Target, a WXG100 family type VII secretion target from Streptomyces violaceorubidus: MAGDLRAADSQATRNGITALEAAKQGITRSRQDVEATKANLATGYQGSDGHAFTQLVAQWEGQCDIILKSLEEMIDALNTNDQEVNKNQQQANDAIRNASQKTGAAFSALMGA
Binder, starting design: MKKLKKLVKKFVDDVDDFEKLYKEAEDFYKKYFPDDDDAKKLLKIMEKILKILKTIKKLLKSLVS

Folding the sequences together gives this model.
């Protein structure tokens, strides 16, 4: 029961890291495409409506950068937790093994004695 | 795990702000540039990113629940 829950948490954490890294890479690439496309629009649209639109896209790009940093921080936090979960899982498995041996020994002593 | 829960809460708020900016850009596009290929391309990229972020938001909420 405890081993199954901790194994699932570790797998979910690794899956989460993989998804966040893929999203970070995809968003970074798409953000570069947005900047290039925005530059094309700015060249073609010189009126106040074009300026307002490119400023709105620039605000969106800033929000992208905030999100990219947030993804980086969460990836770092998940990697730290994954290392601690693996260490704790090994310690829990050792404790379960020791408890099983202790329980088996106590039962054998009662039956043998 | 408190640090990760705090980061996820901030991320959820950041995605909500991102979605508001996308919807503002979409409305502006429909009103002023509905046939512009570059503006349409921008909105498609923004929508793709928003879909990815909504998926990540759901995953992170489940992970820290």
């Amino acid at each position: 029961m405890a081993g199954d829950l901790r194994a699932a948490d570790s797998q979910a954490t690794r899956n989460g890291i993989t998804a966040l890294e893929a999203a970070k890479q995809g968003i970074t690439r798409s953000r570069q495409d947005v900047e290039a496309t925005k530059a094309n629009l700015a060249t073609g649209y010189q009126g106040s409506d074009g300026h307002a639109f490119t400023q709105l896209v620039a605000q969106w790009e800033g929000q992208c950068d905030i999100i990219l940093k947030s993804l980086e921080e969460m990836i770092d936090a998940l990697n730290t937790n994954d290392q601690e979960v693996n260490k704790n899982q090994q310690q829990a498995n050792d404790a379960i093994r020791n408890a099983s041996q202790k329980t088996g020994a106590a039962f054998s002593a009662l039956m043998g004695a | 795990m408190k640090k990760l829960k705090k980061l996820v809460k901030k991320f959820v708020d950041d995605v909500d702000d991102f979605e508001k900016l996308y919807k503002e850009a979409e409305d502006f596009y429909k009103k002023y540039f509905p046939d512009d290929d570059d503006a349409k391309k921008l909105l498609k990229i923004m929508e793709k990113i928003l879909k990815i972020l909504k998926t990540i938001k759901k995953l992170l909420k489940s992970l820290v629940s």

Every structure and every effect on binding described here is computed, not measured, so whether any of these designs really binds is unknown.

Problem: Take the starting design as the current lead. Does Ile56Tyr, on the binder's second helix, make the binder stick better to the target?

Solution: No, predicted binding stays roughly where it was. In the lead, Ile56 nestles against the target's Leu20, Ala19 and Ala23. Tyr56 leaves all three and touches the target's Ile96, Ala99 and Phe107 instead. A fair inference is that one set of mostly nonpolar contacts pays for the other. The starting design remains the current lead.

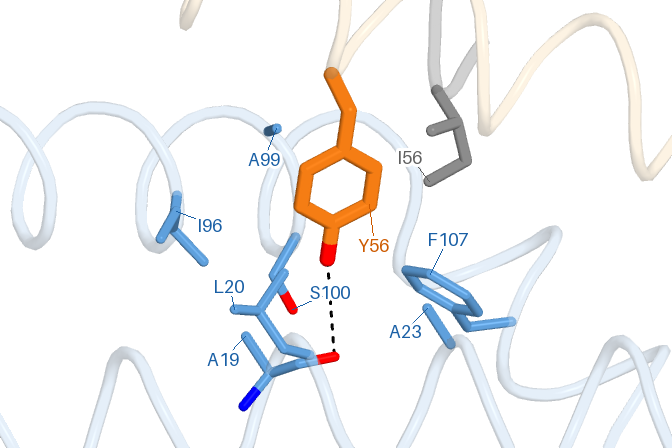
Ile56Tyr in close-up, with the old side chain in gray, the new one in orange and target residues including Leu20, Ala23, Ile96 and Phe107 in blue. Only one of the repeated predictions is pictured each time, with dashes for its possible hydrogen bonds; some don't hold up in repeat predictions, and the text doesn't count them.

Problem: Say what Phe33Tyr + Ala39Glu does to affinity for the target. Residue 33 is in the loop between the binder's helices, and residue 39 is near the start of the second helix.

Solution: It leaves predicted affinity essentially unchanged. Phe33 touches the target's Tyr45, Asp49 and Phe53; Tyr33 keeps the first two and loses Phe53. Ala39 touches only Phe53, while Glu39 also reaches Leu41 and hydrogen-bonds to Tyr45. The new polar contact may be offset by the lost nonpolar one, though the pair cannot be separated here. The lead does not change.

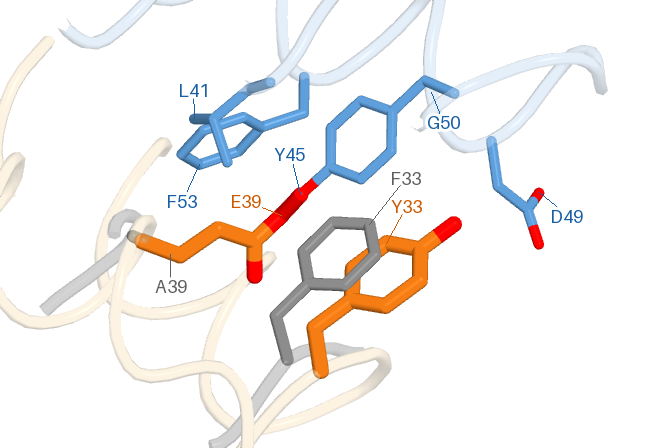
Phe33Tyr and Ala39Glu beside the target's Leu41, Tyr45, Asp49 and Phe53.

Problem: Does the Ile49Val variant, altered midway along the binder's second helix, represent an improvement in binding to the target?

Solution: Yes, a predicted improvement. Ile49 lies against the target's Ile27, Ser30 and Trp60. Val49 holds on to Ile27 and Trp60 but gives up Ser30. The contact list alone does not explain a gain; perhaps the smaller nonpolar side chain simply fits better beside Trp60. This variant becomes the current lead, so Val49 is carried forward.

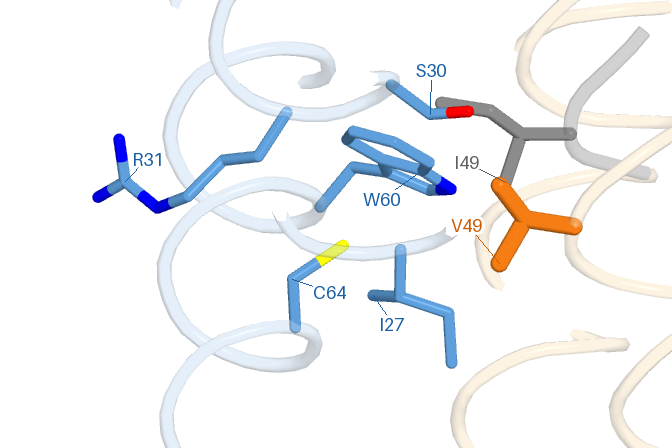
Ile49Val beside the target's Ile27, Ser30 and Trp60.

Problem: True or false: Met46Ala, on the binder's second helix, would boost the binder's affinity for the target.

Solution: False; predicted affinity goes down, and by a large margin. Met46 spans two target residues, Val57 and Trp60. Ala46 still touches Trp60 but no longer meets Val57. The likely reason is size: alanine is too short to fill the space methionine occupies. The Ile49Val design stays the current lead.

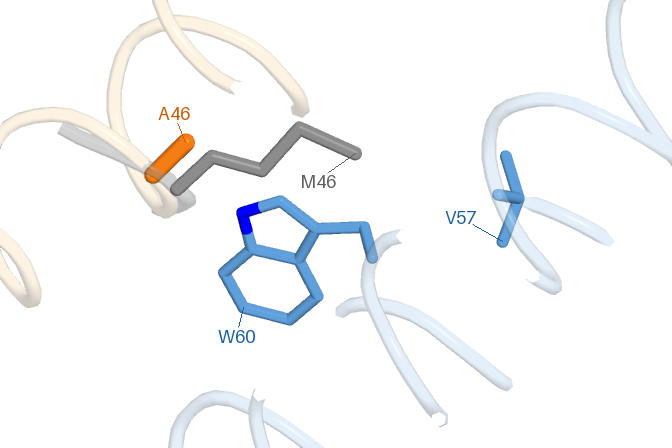
Met46Ala beside the target's Val57 and Trp60.

Problem: True or false: the Tyr32His variant, changed at the end of the binder's first helix, binds the target less tightly than the current lead does.

Solution: False; predicted binding is roughly equal. Tyr32 has one target neighbor, Asp49. His32 stays against Asp49 and adds a hydrogen bond to it. With only one target residue in reach either way, this position probably carries little weight. The lead is unchanged.

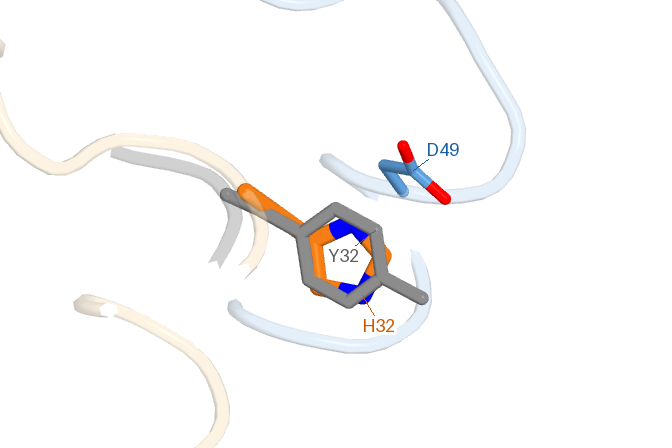
Tyr32His beside the target's Asp49.

Problem: Does Leu7Phe + Val49Leu make the binder stick better to the target? Residue 7 is on the first helix, residue 49 on the second.

Solution: No, it makes predicted binding far worse. Yet the direct contacts hold: residue 7 still touches the target's Glu73 and Met74, and residue 49 still touches Ile27 and Trp60. A few contacts elsewhere disappear, including Leu4 with Met74, but they hardly account for so large a drop. Crowding by the larger side chains is a possible cause, and either mutation could be responsible. The lead keeps Leu7 and Val49.

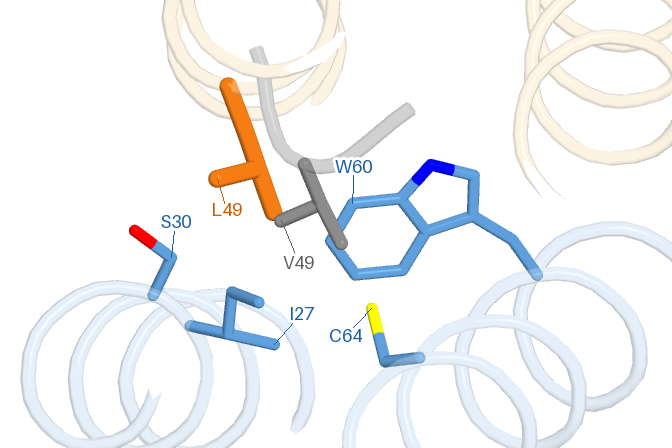
Val49Leu beside the target's Ile27, Ser30, Trp60 and Cys64.

Problem: State what Leu53Phe + Leu60Phe, both on the binder's second helix, does to affinity for the target.

Solution: It leaves predicted affinity about level. Leu53 touches the target's Ile27 and Ile67, and Phe53 adds Cys64 and Leu68. Leu60 touches Leu20 and Met74, and Phe60 adds Leu78. Meanwhile Leu4 loses Leu78, and Asp38 and Lys41 both lose Thr37. The larger aromatic rings reach more of the target, but the losses elsewhere may cancel that. The lead stands.

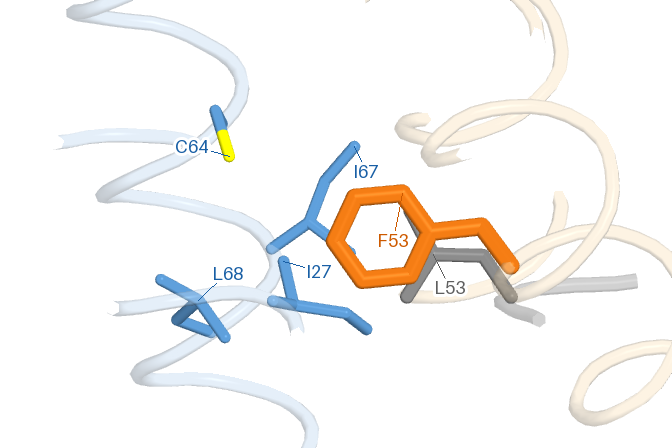
Leu53Phe beside the target's Ile27, Cys64, Ile67 and Leu68.

Problem: Does the Thr55Asp + Ile56Val variant, with neighboring changes on the second helix, represent an improvement in binding to the target?

Solution: No; predicted binding is neither better nor worse. Residue 55 has no steady target contact before or after. Ile56 sits against Ala19, Leu20 and Ala23 of the target, whereas the smaller Val56 makes only faint contact with Leu20, Ala23 and Leu71. Since tyrosine at 56 also left the prediction level, this position appears tolerant. The lead is unchanged.

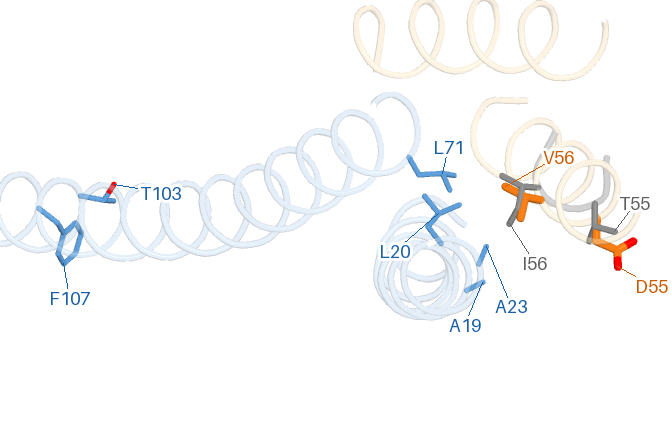
Thr55Asp and Ile56Val near the target's Ala19, Leu20, Ala23 and Leu71.

Problem: True or false: Asp36Pro + Ile45Val would boost the binder's affinity for the target. Residue 36 is in the loop, residue 45 on the second helix.

Solution: False; predicted affinity goes down. Asp36 both touches the target's Tyr45 and hydrogen-bonds to it; Pro36 keeps the touch but not the hydrogen bond. Ile45 contacts Ser30, Asp33 and Val34, and Val45 drops Asp33. Losing the polar link to Tyr45 plausibly hurts, but the smaller side chain at 45 may share the blame. The lead keeps Asp36 and Ile45.

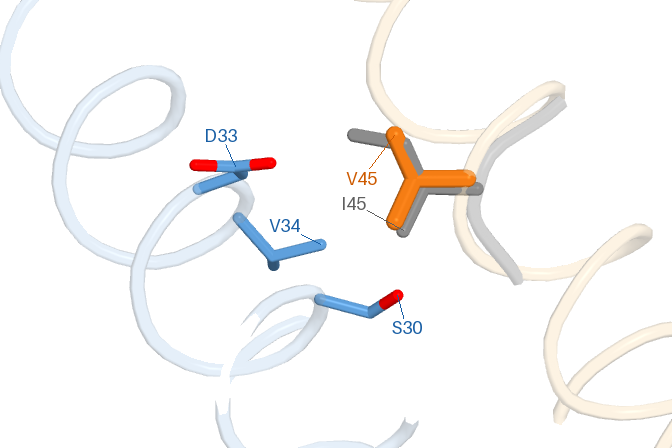
Ile45Val beside the target's Ser30, Asp33 and Val34.

Problem: True or false: the Phe18Trp + Asp36Leu variant binds the target less tightly than the current lead does. Residue 18 is on the first helix, residue 36 in the loop.

Solution: True, it is predicted to bind far less tightly. Trp18 stays on the target's Trp60 and Gln63 but trades Cys64 for Ile67. Leu36 abandons Tyr45, hydrogen bond included, and touches Leu41 instead. A nonpolar leucine cannot replace aspartate's polar link to Tyr45, which may explain part of the fall; the effect of Trp18 is not isolated. The lead is retained.

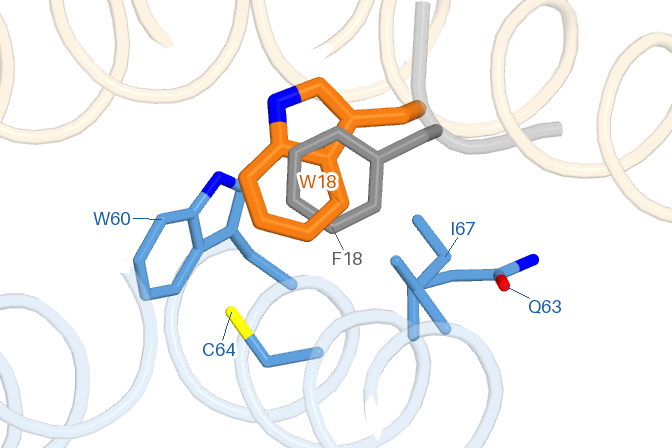
Phe18Trp beside the target's Trp60, Gln63, Cys64 and Ile67.

Problem: Does Phe18Glu + Ile52Tyr, one mutation on each helix, make the binder stick better to the target?

Solution: No, it makes predicted binding worse. Glu18 keeps the target's Trp60, Gln63 and Cys64 as neighbors, adds Ile67, and forms hydrogen bonds to Trp60 and to the backbone of Cys64. Tyr52 swaps Ala23 for Ile27, Phe107 and Leu110. More contacts, then, but a poorer prediction. Perhaps a charged side chain is costly where an aromatic one sat among largely nonpolar neighbors, though Tyr52 could also contribute. The lead does not move.

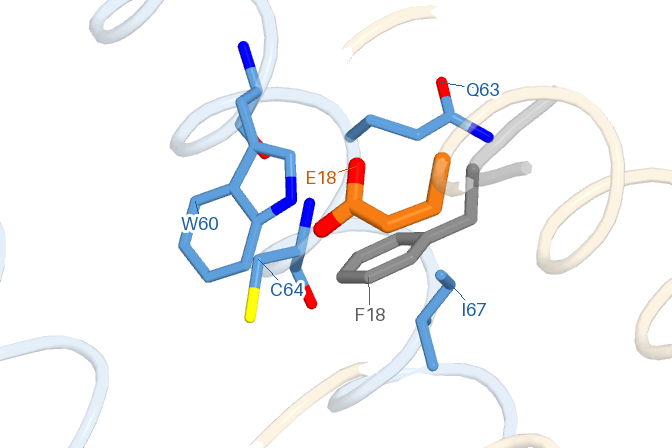
Phe18Glu beside the target's Trp60, Gln63, Cys64 and Ile67.

Problem: Say what Tyr32Trp + Leu63Met does to affinity for the target. Residue 32 ends the first helix, and residue 63 is near the binder's C-terminus.

Solution: It leaves predicted affinity about the same. Trp32 touches the target's Asp49, just as Tyr32 does. Leu63 rests on Leu78, and Met63 keeps that contact while adding Gly16. Both swaps preserve the general character of the side chain, aromatic at 32 and nonpolar at 63, which fits the level result. The lead stays put.

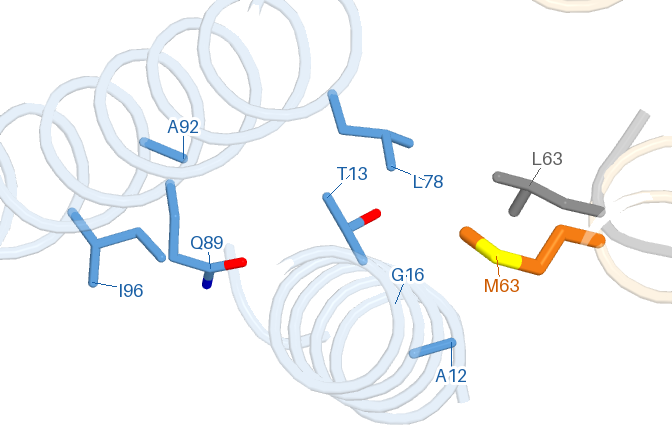
Leu63Met near the target's Ala12, Gly16 and Leu78.

Problem: Does the Leu60Val + Ser62Lys variant, changed late in the second helix, represent an improvement in binding to the target?

Solution: No; predicted binding is neither better nor worse. Leu60 touches the target's Leu20 and Met74, and the shorter Val60 keeps only Met74. Residue 62 has no steady target contact as serine or as lysine. Elsewhere, Asp14 gains a hydrogen bond to Ser70, which may make up for the lost nonpolar contact. The lead is unchanged.

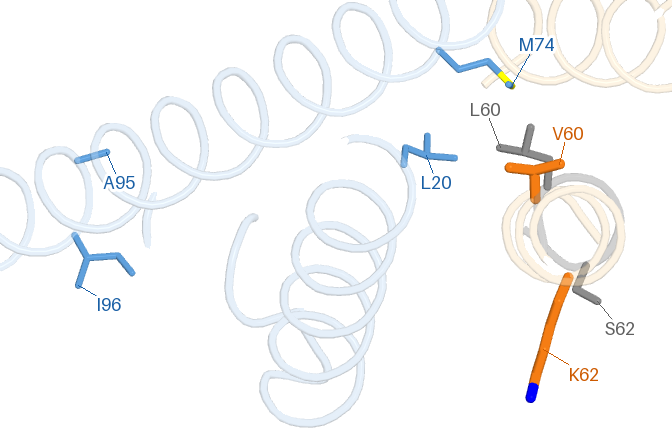
Leu60Val and Ser62Lys near the target's Leu20, Met74 and Ala95.

Problem: True or false: Leu59Gly, on the second helix, would boost the binder's affinity for the target.

Solution: False; predicted affinity goes down. Leu59 only grazes the target's Gly16 and Ala19, and Gly59 only grazes Ala95. The wider changes are mixed: Leu4 loses Met74, Ile52 loses Ala23 and Ile56 loses Ala19, while Asp14 gains Ile66 and a hydrogen bond to Ser70. Glycine has no side chain to fill space, so the nonpolar contacts nearby may suffer. The lead keeps Leu59.

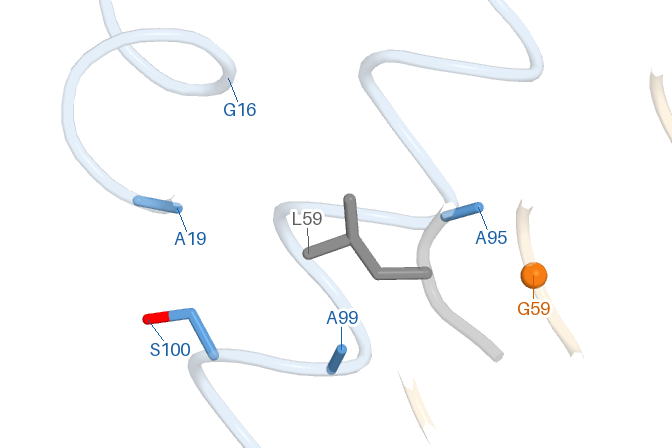
Leu59Gly near the target's Gly16, Ala19 and Ala95.

Problem: True or false: the Asp14Glu + Tyr29Ala variant, with both changes on the first helix, binds the target less tightly than the current lead does.

Solution: False; it is predicted to bind more tightly. The backbone of residue 14 hydrogen-bonds to the target's Gln63 before and after, but Glu14 also touches Ile66 and hydrogen-bonds to Ser70. Tyr29 has no steady target contact, while Ala29 touches Phe53. Lys10 of the binder also gains a salt bridge with the target's Glu73. Glutamate's extra length probably helps it reach Ser70, but the two mutations share the credit. This variant, with Val49, Glu14 and Ala29, becomes the current lead.

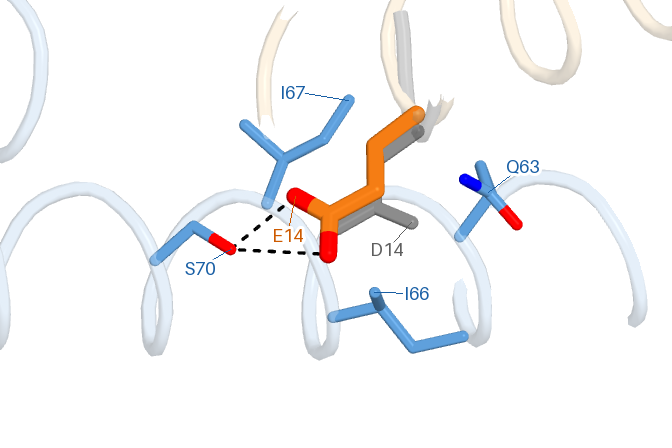
Asp14Glu beside the target's Gln63, Ile66, Ile67 and Ser70.

Problem: Does Leu42Ile + Met46Gln, both on the second helix, make the binder stick better to the target?

Solution: Yes, it improves predicted binding. Leu42 touches the target's Val34, Thr37 and Phe53; Ile42 keeps these and adds Lys38 and Val57. Met46 touches Val57 and Trp60, and Gln46 retains only Trp60. Alanine at 46 also kept only Trp60, yet fared far worse, so glutamine's greater length may matter. Neither mutation is tested alone. Ile42 and Gln46 join the current lead.

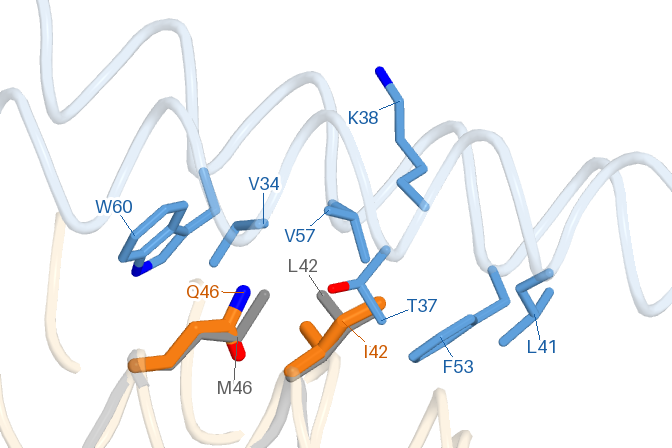
Leu42Ile and Met46Gln beside the target's Val34, Thr37, Phe53, Val57 and Trp60.

Problem: Say what Leu63Met does to affinity for the target when it is the only change to the current lead.

Solution: It leaves predicted affinity about the same. Leu63 touches the target's Ala12 and Leu78; Met63 keeps Leu78 and exchanges Ala12 for Gly16. Both side chains are nonpolar and similar in size, which probably explains the even trade. The lead keeps Leu63.

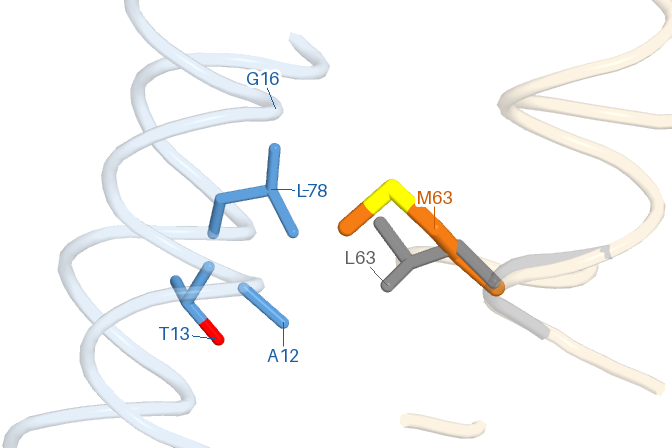
Leu63Met beside the target's Ala12, Gly16 and Leu78.

Problem: Does the Leu60Val variant, with no other mutation, represent an improvement in binding to the target?

Solution: No; predicted binding is neither better nor worse. Val60 touches the target's Leu20 and Met74, exactly as Leu60 does. The slightly smaller nonpolar side chain seems to serve equally well. The lead keeps Leu60.

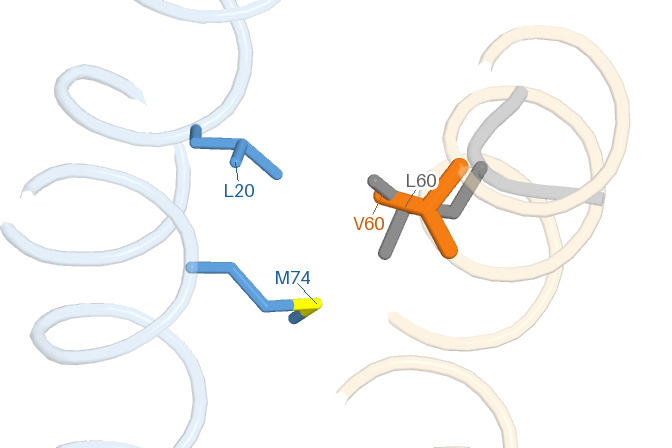
Leu60Val beside the target's Leu20 and Met74.

The best design overall is therefore the current lead carrying Asp14Glu, Tyr29Ala, Leu42Ile, Met46Gln and Ile49Val, and its binding is predicted to be far better than that of the starting design.

Final design: MKKLKKLVKKFVDEVDDFEKLYKEAEDFAKKYFPDDDDAKKILKIQEKVLKILKTIKKLLKSLVS

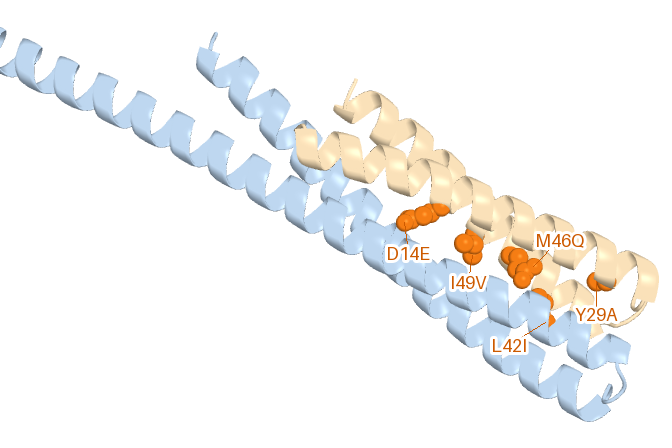
The whole final complex, with the target in pale blue, the binder in pale orange and the side chains that differ from the start as orange spheres.

What does this target want from a binder? The predictions favor two helices that lay nonpolar side chains along its own helices. On the binder's first helix, Leu4, Leu7 and Phe11 meet Met74 and its neighbors, while Phe18 meets Trp60 and Ile67. On the second, Ile42 covers Val34, Phe53 and Val57, Val49 sits between Ile27 and Trp60, and Leu53, Ile56, Leu60 and Leu63 continue toward the far end. Val49 is the clearest single lesson, since it improves the prediction alone. Positions 56, 60 and 63 accept other side chains without a predicted gain.

Polar groups appear to help at particular spots. Asp36 hydrogen-bonds to Tyr45, and both variants that lose this bond are predicted to be worse, though each carries a second mutation. Glu14 reaches Ser70 in a variant that improves, but Asp14 makes the same bond in others that do not, so that bond alone is no guarantee. Position 46 wants a side chain with some length: alanine is predicted to be very costly, while glutamine works alongside Ile42.

The predictions also advise against glycine at 59 and, with less certainty because the mutations came in pairs, against glutamate or tryptophan at 18 and larger side chains at 7 and 49. Finally, they warn against counting contacts: several variants touch more of the target without any predicted benefit.